A binder for this site must cover small, mostly nonpolar residues while accommodating the many arginines around them. The target, a DUF1273 family protein from Rikenellaceae, presents a glycine- and alanine-containing loop beside helices that mix hydrophobic and charged side chains. The starting binder is an 85-residue minibinder that meets this surface with three helices. All structures and changes in binding are computed from a model, not measured.

Target sequence: MRNDLQTSVAFTGHRAMSYAAGDSAEALRLRLDATLRDLYARGARCFYSGMAEGFDLIAARAVLDLQRQYSDVQLIAAVPFRGHGRSFSAVVQRDYEQILRSANRVEVLAEEYSRECFLRRDDYMVERAATVVAWFDGRAGGTAYTVARARALGREVINLYRDGQMELF

Starting binder sequence: QHHFHNRRLRRYAIIIVLALLLERLPEEEHEAIREQLREVVEEAEEEDEQSDDPIPSSRDFDELFREASQMSPEELQELLRQLQQ

Backbone model:
């Protein structure tokens, strides 16, 4: 059965997590959990993580926790090449491998590393999701690319990053 | 047009313009565009560690995207040429 674009979500975010004044990993996780519940209430069921260190793994874990409450939630791990993650620290590699074992699907997008593998992985996800949940602080790089591609494709982008200014919805 | 003395803002604009062109130009142009995107993303990640330039906000990104999205492919290509000087 093919996943529906409108019920699919992709994550994009920086690999190095840094938090502005007044923000924290704990505060991010609360915002992420609330966002996932809201998306689920709107019909989201399939969640893509690119499995990069940093935000991608945090988001993947949050999806697995959501799945404990809602069994029709699916995590899809979009792995850029076979063997990805082997260069992570031992602690991160353990978390990475546990997430892969728990994912509903693991999509290995290439058999070997190439210079384009990461952007190809990002394209794969954005082309399959109507909503992108981002951790984007404004730095140019892979996250900026993915957000730009998402907006050019007409996707909804929800950015969880706070820049230190208190802006309430 | 725009002043892009801030290298981070300039690379932002290049990424946005290339992403828009990727969706608007015919498929035969896509390989060249993807190659440029890969190059600018790699350069941006390397320079980010060494630059004194202010980090643009995601709000600056949204505004620049909105402006660029209103341009024609010809205008986007001209802006890209200016940005890459």
């Amino acid at each position: 059965m093919r996943n529906d674009l409108q019920t699919s979500v992709a994550f994009t975010g920086h690999r190095a997590m840094s938090y502005a004044a007044g923000d924290s990993a704990e505060a991010l996780r609360l915002r992420l959990d609330a966002t996932l519940r809201d998306l689920y209430a709107r019909g989201a069921r399939c969640f893509y993580s690119g499995m990069a260190e940093g935000f991608d793994l945090i988001a993947a874990r949050a999806v697995l926790d959501l799945q404990r409450q809602y069994s029709d939630v699916q995590l899809i791990a979009a792995v850029p090449f076979r063997g990805h993650g082997r260069s992570f620290s031992a602690v991160v590699q353990r978390d990475y491998e546990q997430i892969l074992r728990s994912a509903n699907r693991v999509e290995v997008l290439a058999e070997e590393y190439s210079r384009e593998c990461f952007l190809r992985r990002d394209d794969y996800m954005v082309e399959r999701a109507a909503t992108v949940v981002a951790w984007f602080d404004g730095r140019a790089g892979g996250t900026a690319y993915t957000v730009a591609r998402a907006r050019a494709l007409g996707r909804e982008v929800i950015n969880l990053y706070r820049d230190g200014q208190m802006e309430l919805f | 047009q725009h002043h892009f003395h801030n290298r981070r803002l300039r690379r932002y604009a290049i990424i946005i313009v290339l992403a828009l062109l990727l969706e608007r130009l015919p498929e035969e142009e896509h390989e060249a565009i993807r190659e440029q995107l890969r190059e600018v993303v790699e350069e941006a990640e390397e320079e980010d560690e060494q630059s004194d330039d202010p980090i643009p906000s995601s709000r600056d990104f949204d505004e620049l995207f909105r402006e660029a999205s209103q341009m024609s492919p010809e205008e986007l290509q001209e802006l890209l040429r200016q940005l890459q000087q």

Each design is compared with its parent, the best sequence up to that point.

## Design 1: positions 23 and 44

Substituting E to P at position 23 and A to K at position 44 is a large predicted setback. Binder E23 forms a salt bridge with target R149 and rests against A152 and L153, whereas proline only grazes R149 and may distort helix 1. K44 loses the alanine's contact with target A140, and binder L20 and E45 also lose contacts. Either substitution could be responsible.

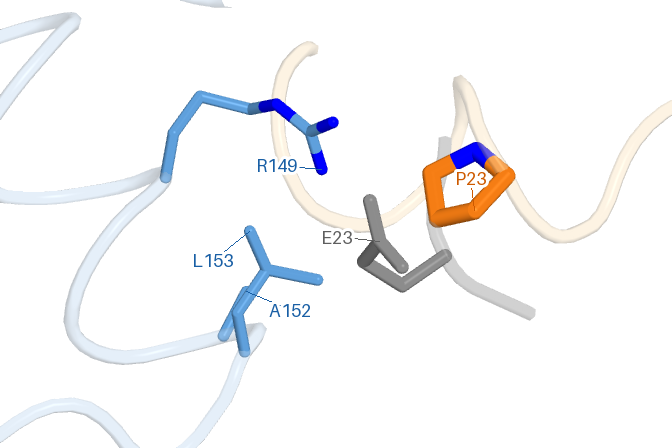
E to P at position 23 near target R149, A152 and L153, with the old side chain gray, the new one orange and target residues blue. These views use one predicted model apiece and draw its polar contacts as dashes; the description keeps to bonds found in a majority of the models.

## Design 2: positions 42 and 45

The variant with E to D at position 42 and E to K at position 45 is expected to bind far less tightly than the parent. D42 keeps the salt bridge to target R115. K45 gives up the glutamate's salt bridge to target R15, its packing against G141 and its hydrogen bond to the G142 backbone. The visible losses are at position 45, but they do not establish which substitution carries the cost.

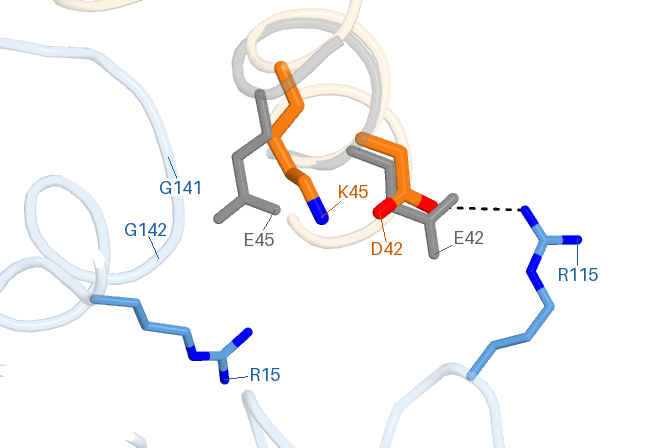
E to K at position 45 and E to D at position 42, with target R15, R115, G141 and G142.

## Design 3: positions 60 and 68

The sequence containing D to S at position 60 and A to V at position 68 binds with about the same predicted tightness. Both positions lie in binder helix 3, and neither holds a lasting contact with the target before or after, which probably explains the tolerance.

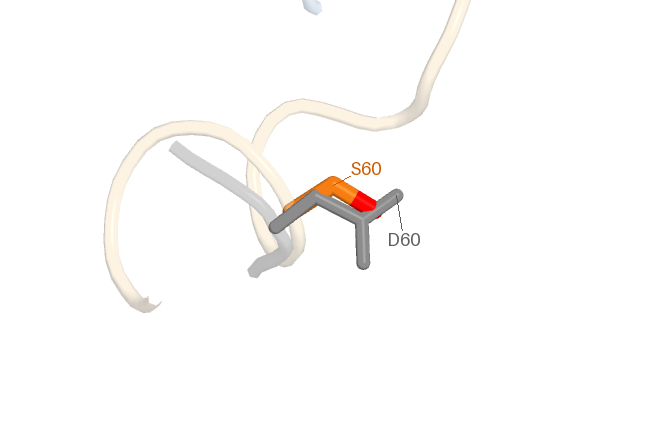
D to S at position 60, with no target residue near enough to draw.

## Design 4: positions 8 and 59

Substituting R to Q at position 8 and R to D at position 59 is a neutral change in predicted binding. Neither arginine engages the target steadily, nor does D59. Q8, in helix 1, gains a hydrogen bond to the backbone of target A140. Such a bond may add little when it merely replaces bonds to water.

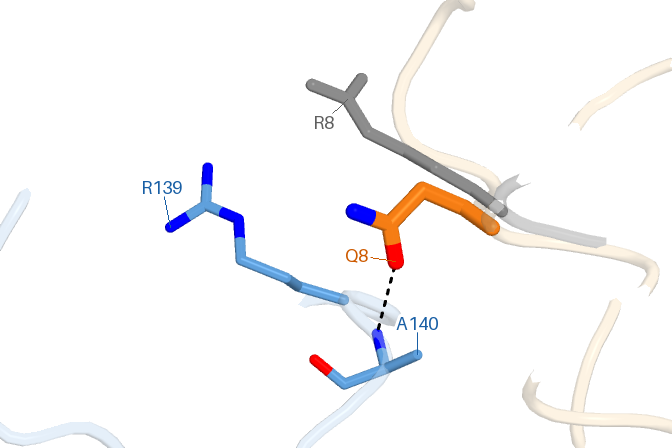
R to Q at position 8, with target R139 and A140.

## Design 5: positions 12 and 38

The variant with Y to H at position 12 and R to K at position 38 is expected to bind about as tightly as the parent. Histidine reproduces the tyrosine's hydrogen bond to the target G138 backbone and its packing against G138 and A140. K38 keeps contact with target E116 and trades R115 for L119, but remains a positive charge on an arginine-rich surface. Both substitutions largely conserve the local chemistry.

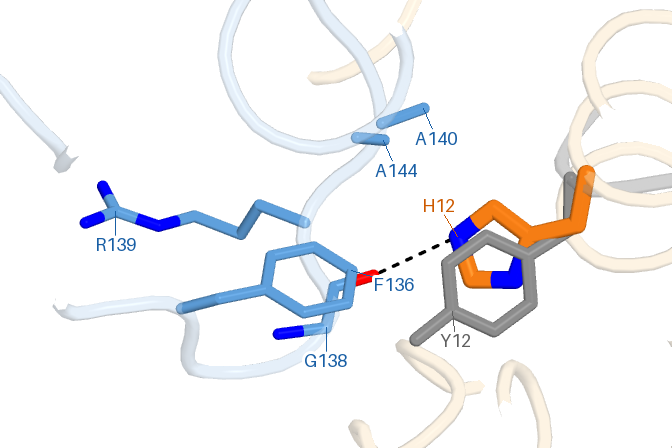
Y to H at position 12, with target F136, G138, R139, A140 and A144.

## Design 6: positions 37 and 38

The sequence containing L to Q at position 37 and R to L at position 38 is predicted to bind more tightly. Q37 lies against target Y145, as the leucine did. L38 retains contact with target R115 and E116, adds L119 and removes a positive charge beside R115, which now forms a salt bridge with binder E35. Charge relief and nonpolar packing plausibly help, even though binder R34 now sits near target R120. Neither substitution is tested alone, and both pass into the new parent.

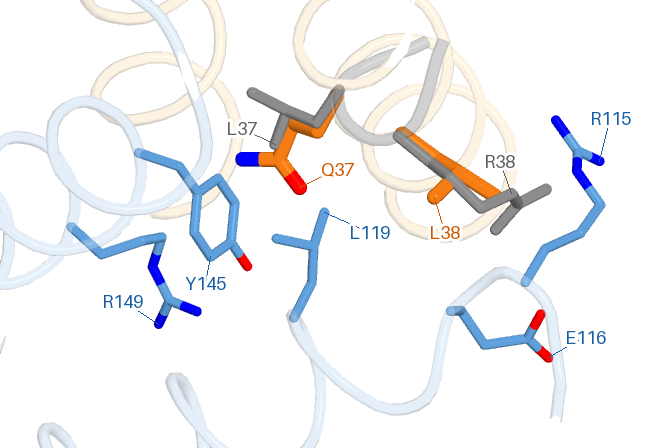
R to L at position 38 and L to Q at position 37, with target R115, E116, L119, Y145 and R149.

## Design 7: positions 12 and 58

Substituting Y to L at position 12 and S to A at position 58 is a predicted improvement. L12 still covers target G138 and A140, without the tyrosine's hydrogen bond. In helix 3, position 58 exchanges contact with target F136 for a hydrogen bond between its own backbone and that of target D137. The smaller side chains may let the binder settle more closely around this loop. Both substitutions are carried forward in the new parent.

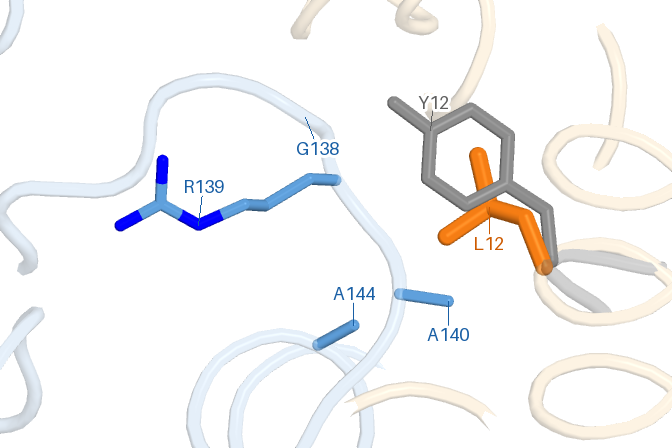
Y to L at position 12, with target G138, R139, A140 and A144.

## Design 8: positions 16 and 38

The variant with I to A at position 16 and L to R at position 38 is expected to match the parent in affinity. Position 16 only brushes target A148 in either form. R38 again places a positive charge near target R115 and keeps only the packing against E116. The lack of a penalty cautions against crediting L38 alone for the gain in design 6.

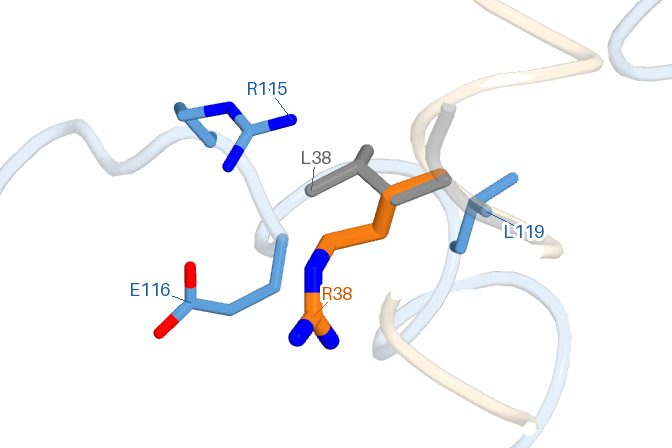
L to R at position 38, with target R115, E116 and L119.

## Design 9: positions 16 and 62

The sequence containing I to V at position 16 and D to K at position 62 has essentially unchanged predicted affinity. V16 remains at the margin of target A148. K62 loses the aspartate's salt bridge to target R151 and only skims L168. That bridge appears dispensable, perhaps because water competes for both charges.

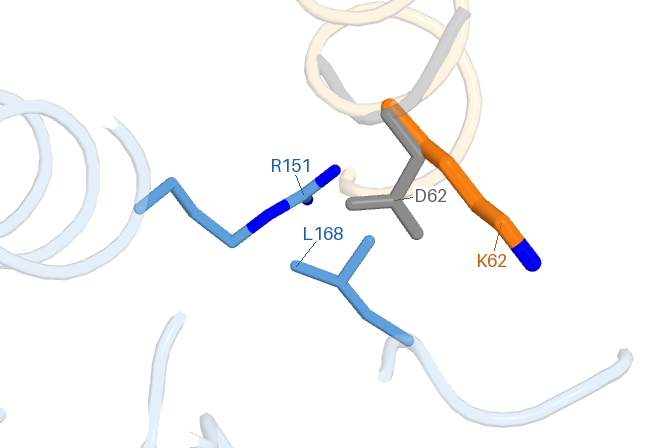
D to K at position 62, with target R151 and L168.

## Design 10: positions 12 and 38

Substituting L to Y at both positions 12 and 38 is a predicted setback. Y12 recovers its hydrogen bond to the target G138 backbone, while Y38 contacts target E116 and L119 but no longer R115. Binder I15 loses contact with target A140, and binder L20 with target A152. The bulkier rings may shift helix 1, although their effects cannot be separated.

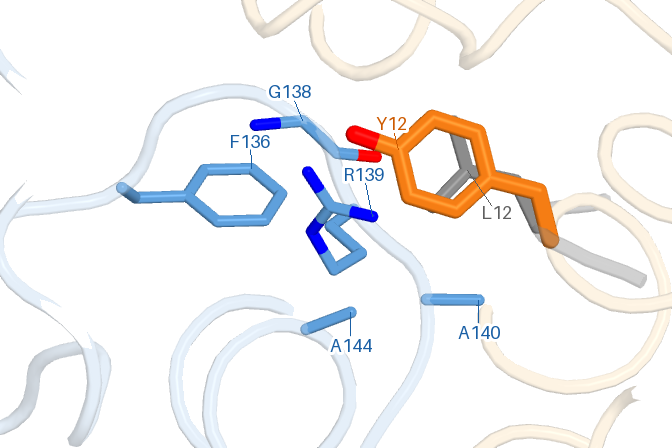
L to Y at position 12, with target F136, G138, R139, A140 and A144.

## Design 11: positions 23 and 48

The variant with E to I at position 23 and D to E at position 48 is expected to bind about as well as the parent. I23 preserves packing against target A152 and L153 without the salt bridge to R149. Either acid at position 48 scarcely reaches target R139. Loss of the E23 salt bridge alone is therefore an unlikely explanation for design 1.

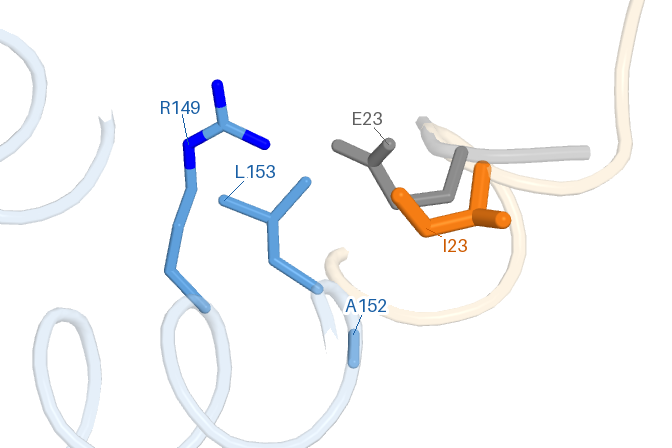
E to I at position 23, with target R149, A152 and L153.

## Design 12: positions 15 and 55

The sequence containing I to L at position 15 and I to D at position 55 binds with similar modelled strength. Binder L15 keeps the isoleucine's contacts with target A140 and A144 but loses Y145. D55, in a binder loop, lies against target R139, which I55 only grazes. Binder L12 and V41 also shed some packing, so these changes are presumably minor or offsetting.

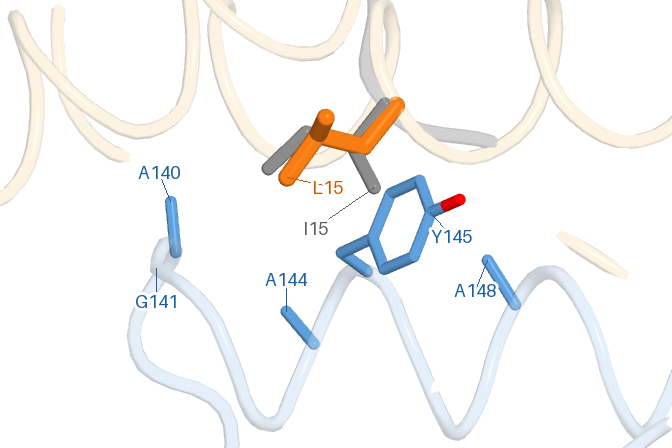
I to L at position 15, with target A140, G141, A144, Y145 and A148.

## Design 13: positions 55 and 65

Substituting I to E at position 55 and F to S at position 65 is predicted to be neutral. Position 55 stays in marginal contact with target R139. Binder F65 rests against target R151 and A152, whereas serine hardly reaches R151. The contacts do not explain why removing the ring costs so little.

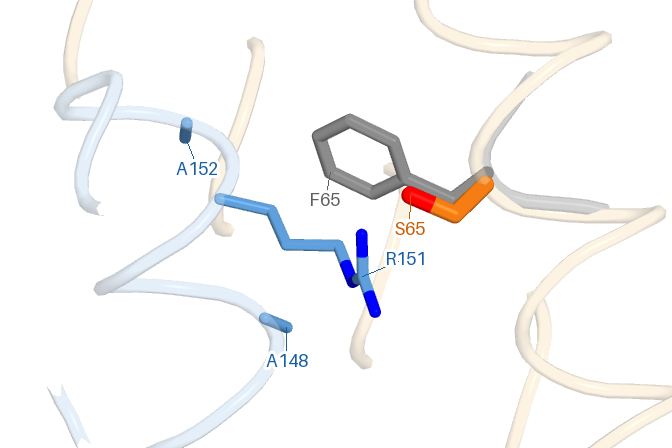
F to S at position 65, with target A148, R151 and A152.

## Design 14: positions 34 and 44

The variant with R to L at position 34 and A to R at position 44 is expected to bind less tightly than the parent. L34 removes a like charge near target R120 and R149, but sacrifices the salt bridge to D123. R44 replaces a compact contact on target A140 with a positive charge near target R15, and binder L12 and V41 lose packing. As in design 1, a long basic residue at position 44 accompanies a loss, suggesting that a small one fits better.

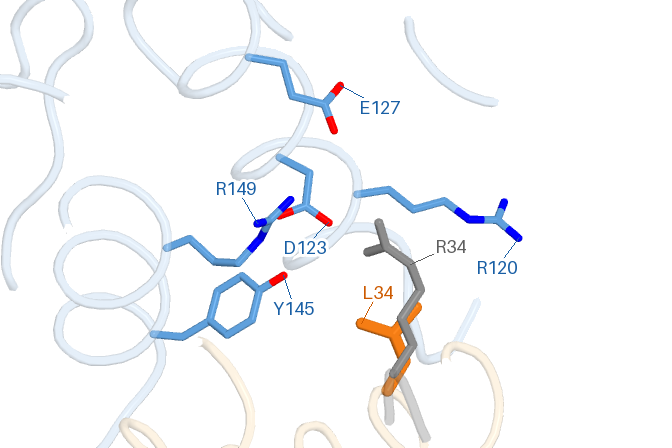
R to L at position 34, with target R120, D123, E127, Y145 and R149.

## Design 15: positions 12 and 23

The sequence containing L to Y at position 12 and E to Q at position 23 is predicted to bind more loosely. Y12 hydrogen bonds to the backbone of target G138 and R139, but binder A58 loses its bond to target D137. Q23 keeps contact with target A152 and L153 without the R149 salt bridge. Because design 11 tolerates losing that bridge and design 10 also restores Y12, tyrosine is the likelier cause.

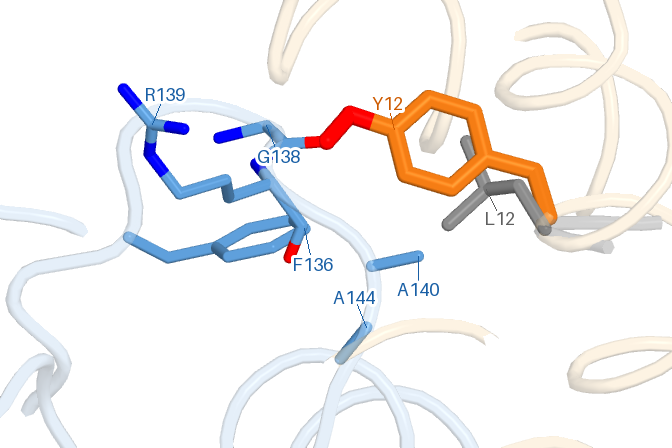
L to Y at position 12, beside target F136, G138, R139, A140 and A144.

## Design 16: positions 12 and 65

Substituting L to N at position 12 and F to M at position 65 is a neutral change in computed binding. N12 touches target A140 and hydrogen bonds to the backbone of G138 and A140. M65 retains the ring's contacts with target R151 and A152 and adds A148. Position 12 thus seems to accept a polar side chain, and size may matter more than hydrophobicity.

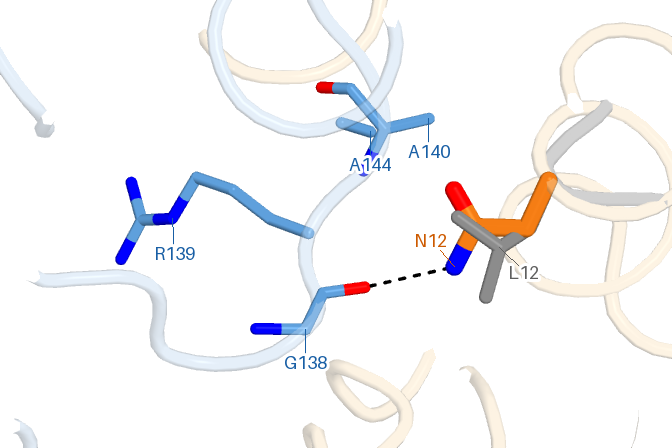
L to N at position 12, with target G138, R139, A140 and A144.

## Design 17: positions 42 and 45

The variant with E to Q at position 42 and E to R at position 45 is expected to bind about as tightly as the parent. Q42 loses the salt bridge to target R115, and R45 loses the hydrogen bond to the target G142 backbone. Design 2 therefore does not reflect a general intolerance of positive charge at position 45. E45 pairs with target R15 in the starting binder but not in this parent, which may account for the difference.

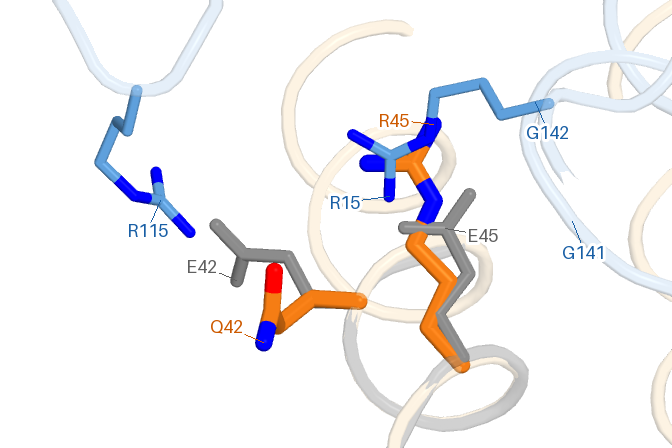
E to R at position 45 and E to Q at position 42, with target R15, R115, G141 and G142.

## Final sequence and site preferences

Design 7 is the best overall and is predicted to bind far more tightly than the starting binder. It carries Y to L at position 12, L to Q at position 37, R to L at position 38 and S to A at position 58.

Final binder sequence: QHHFHNRRLRRLAIIIVLALLLERLPEEEHEAIREQQLEVVEEAEEEDEQSDDPIPSARDFDELFREASQMSPEELQELLRQLQQ

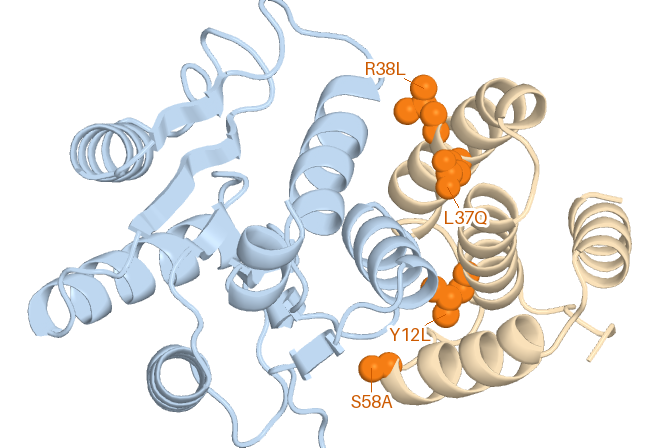
The final complex, with the target pale blue, the binder pale orange and side chains that differ from the start as orange spheres.

The predictions favor compact side chains around the target loop from D137 to G141: leucine at binder position 12, with asparagine tolerated, and alanine at positions 44 and 58. In helix 2, they favor Q37 against target Y145 together with L38 against target R115, E116 and L119. Binder I15, A19, V41 and F61 supply further nonpolar packing, although of these only position 15 is varied.

Among charged binder residues, R34 pairs with target D123 and may be worth retaining, while E35 pairs with target R115. The salt bridges from binder positions 23, 42 and 62 each appear dispensable, as does the ring at position 65. At position 23, glutamate and isoleucine both serve, and both reach target A152 and L153.

The predictions disfavor designs with tyrosine at position 12, proline at position 23 or a long basic residue at position 44. Tyrosine at position 38 and the combination of D42 with K45 also warrant caution. Because every design changes two positions, these preferences remain inferences, but they favor a close fit to the target loop over simply adding hydrogen bonds.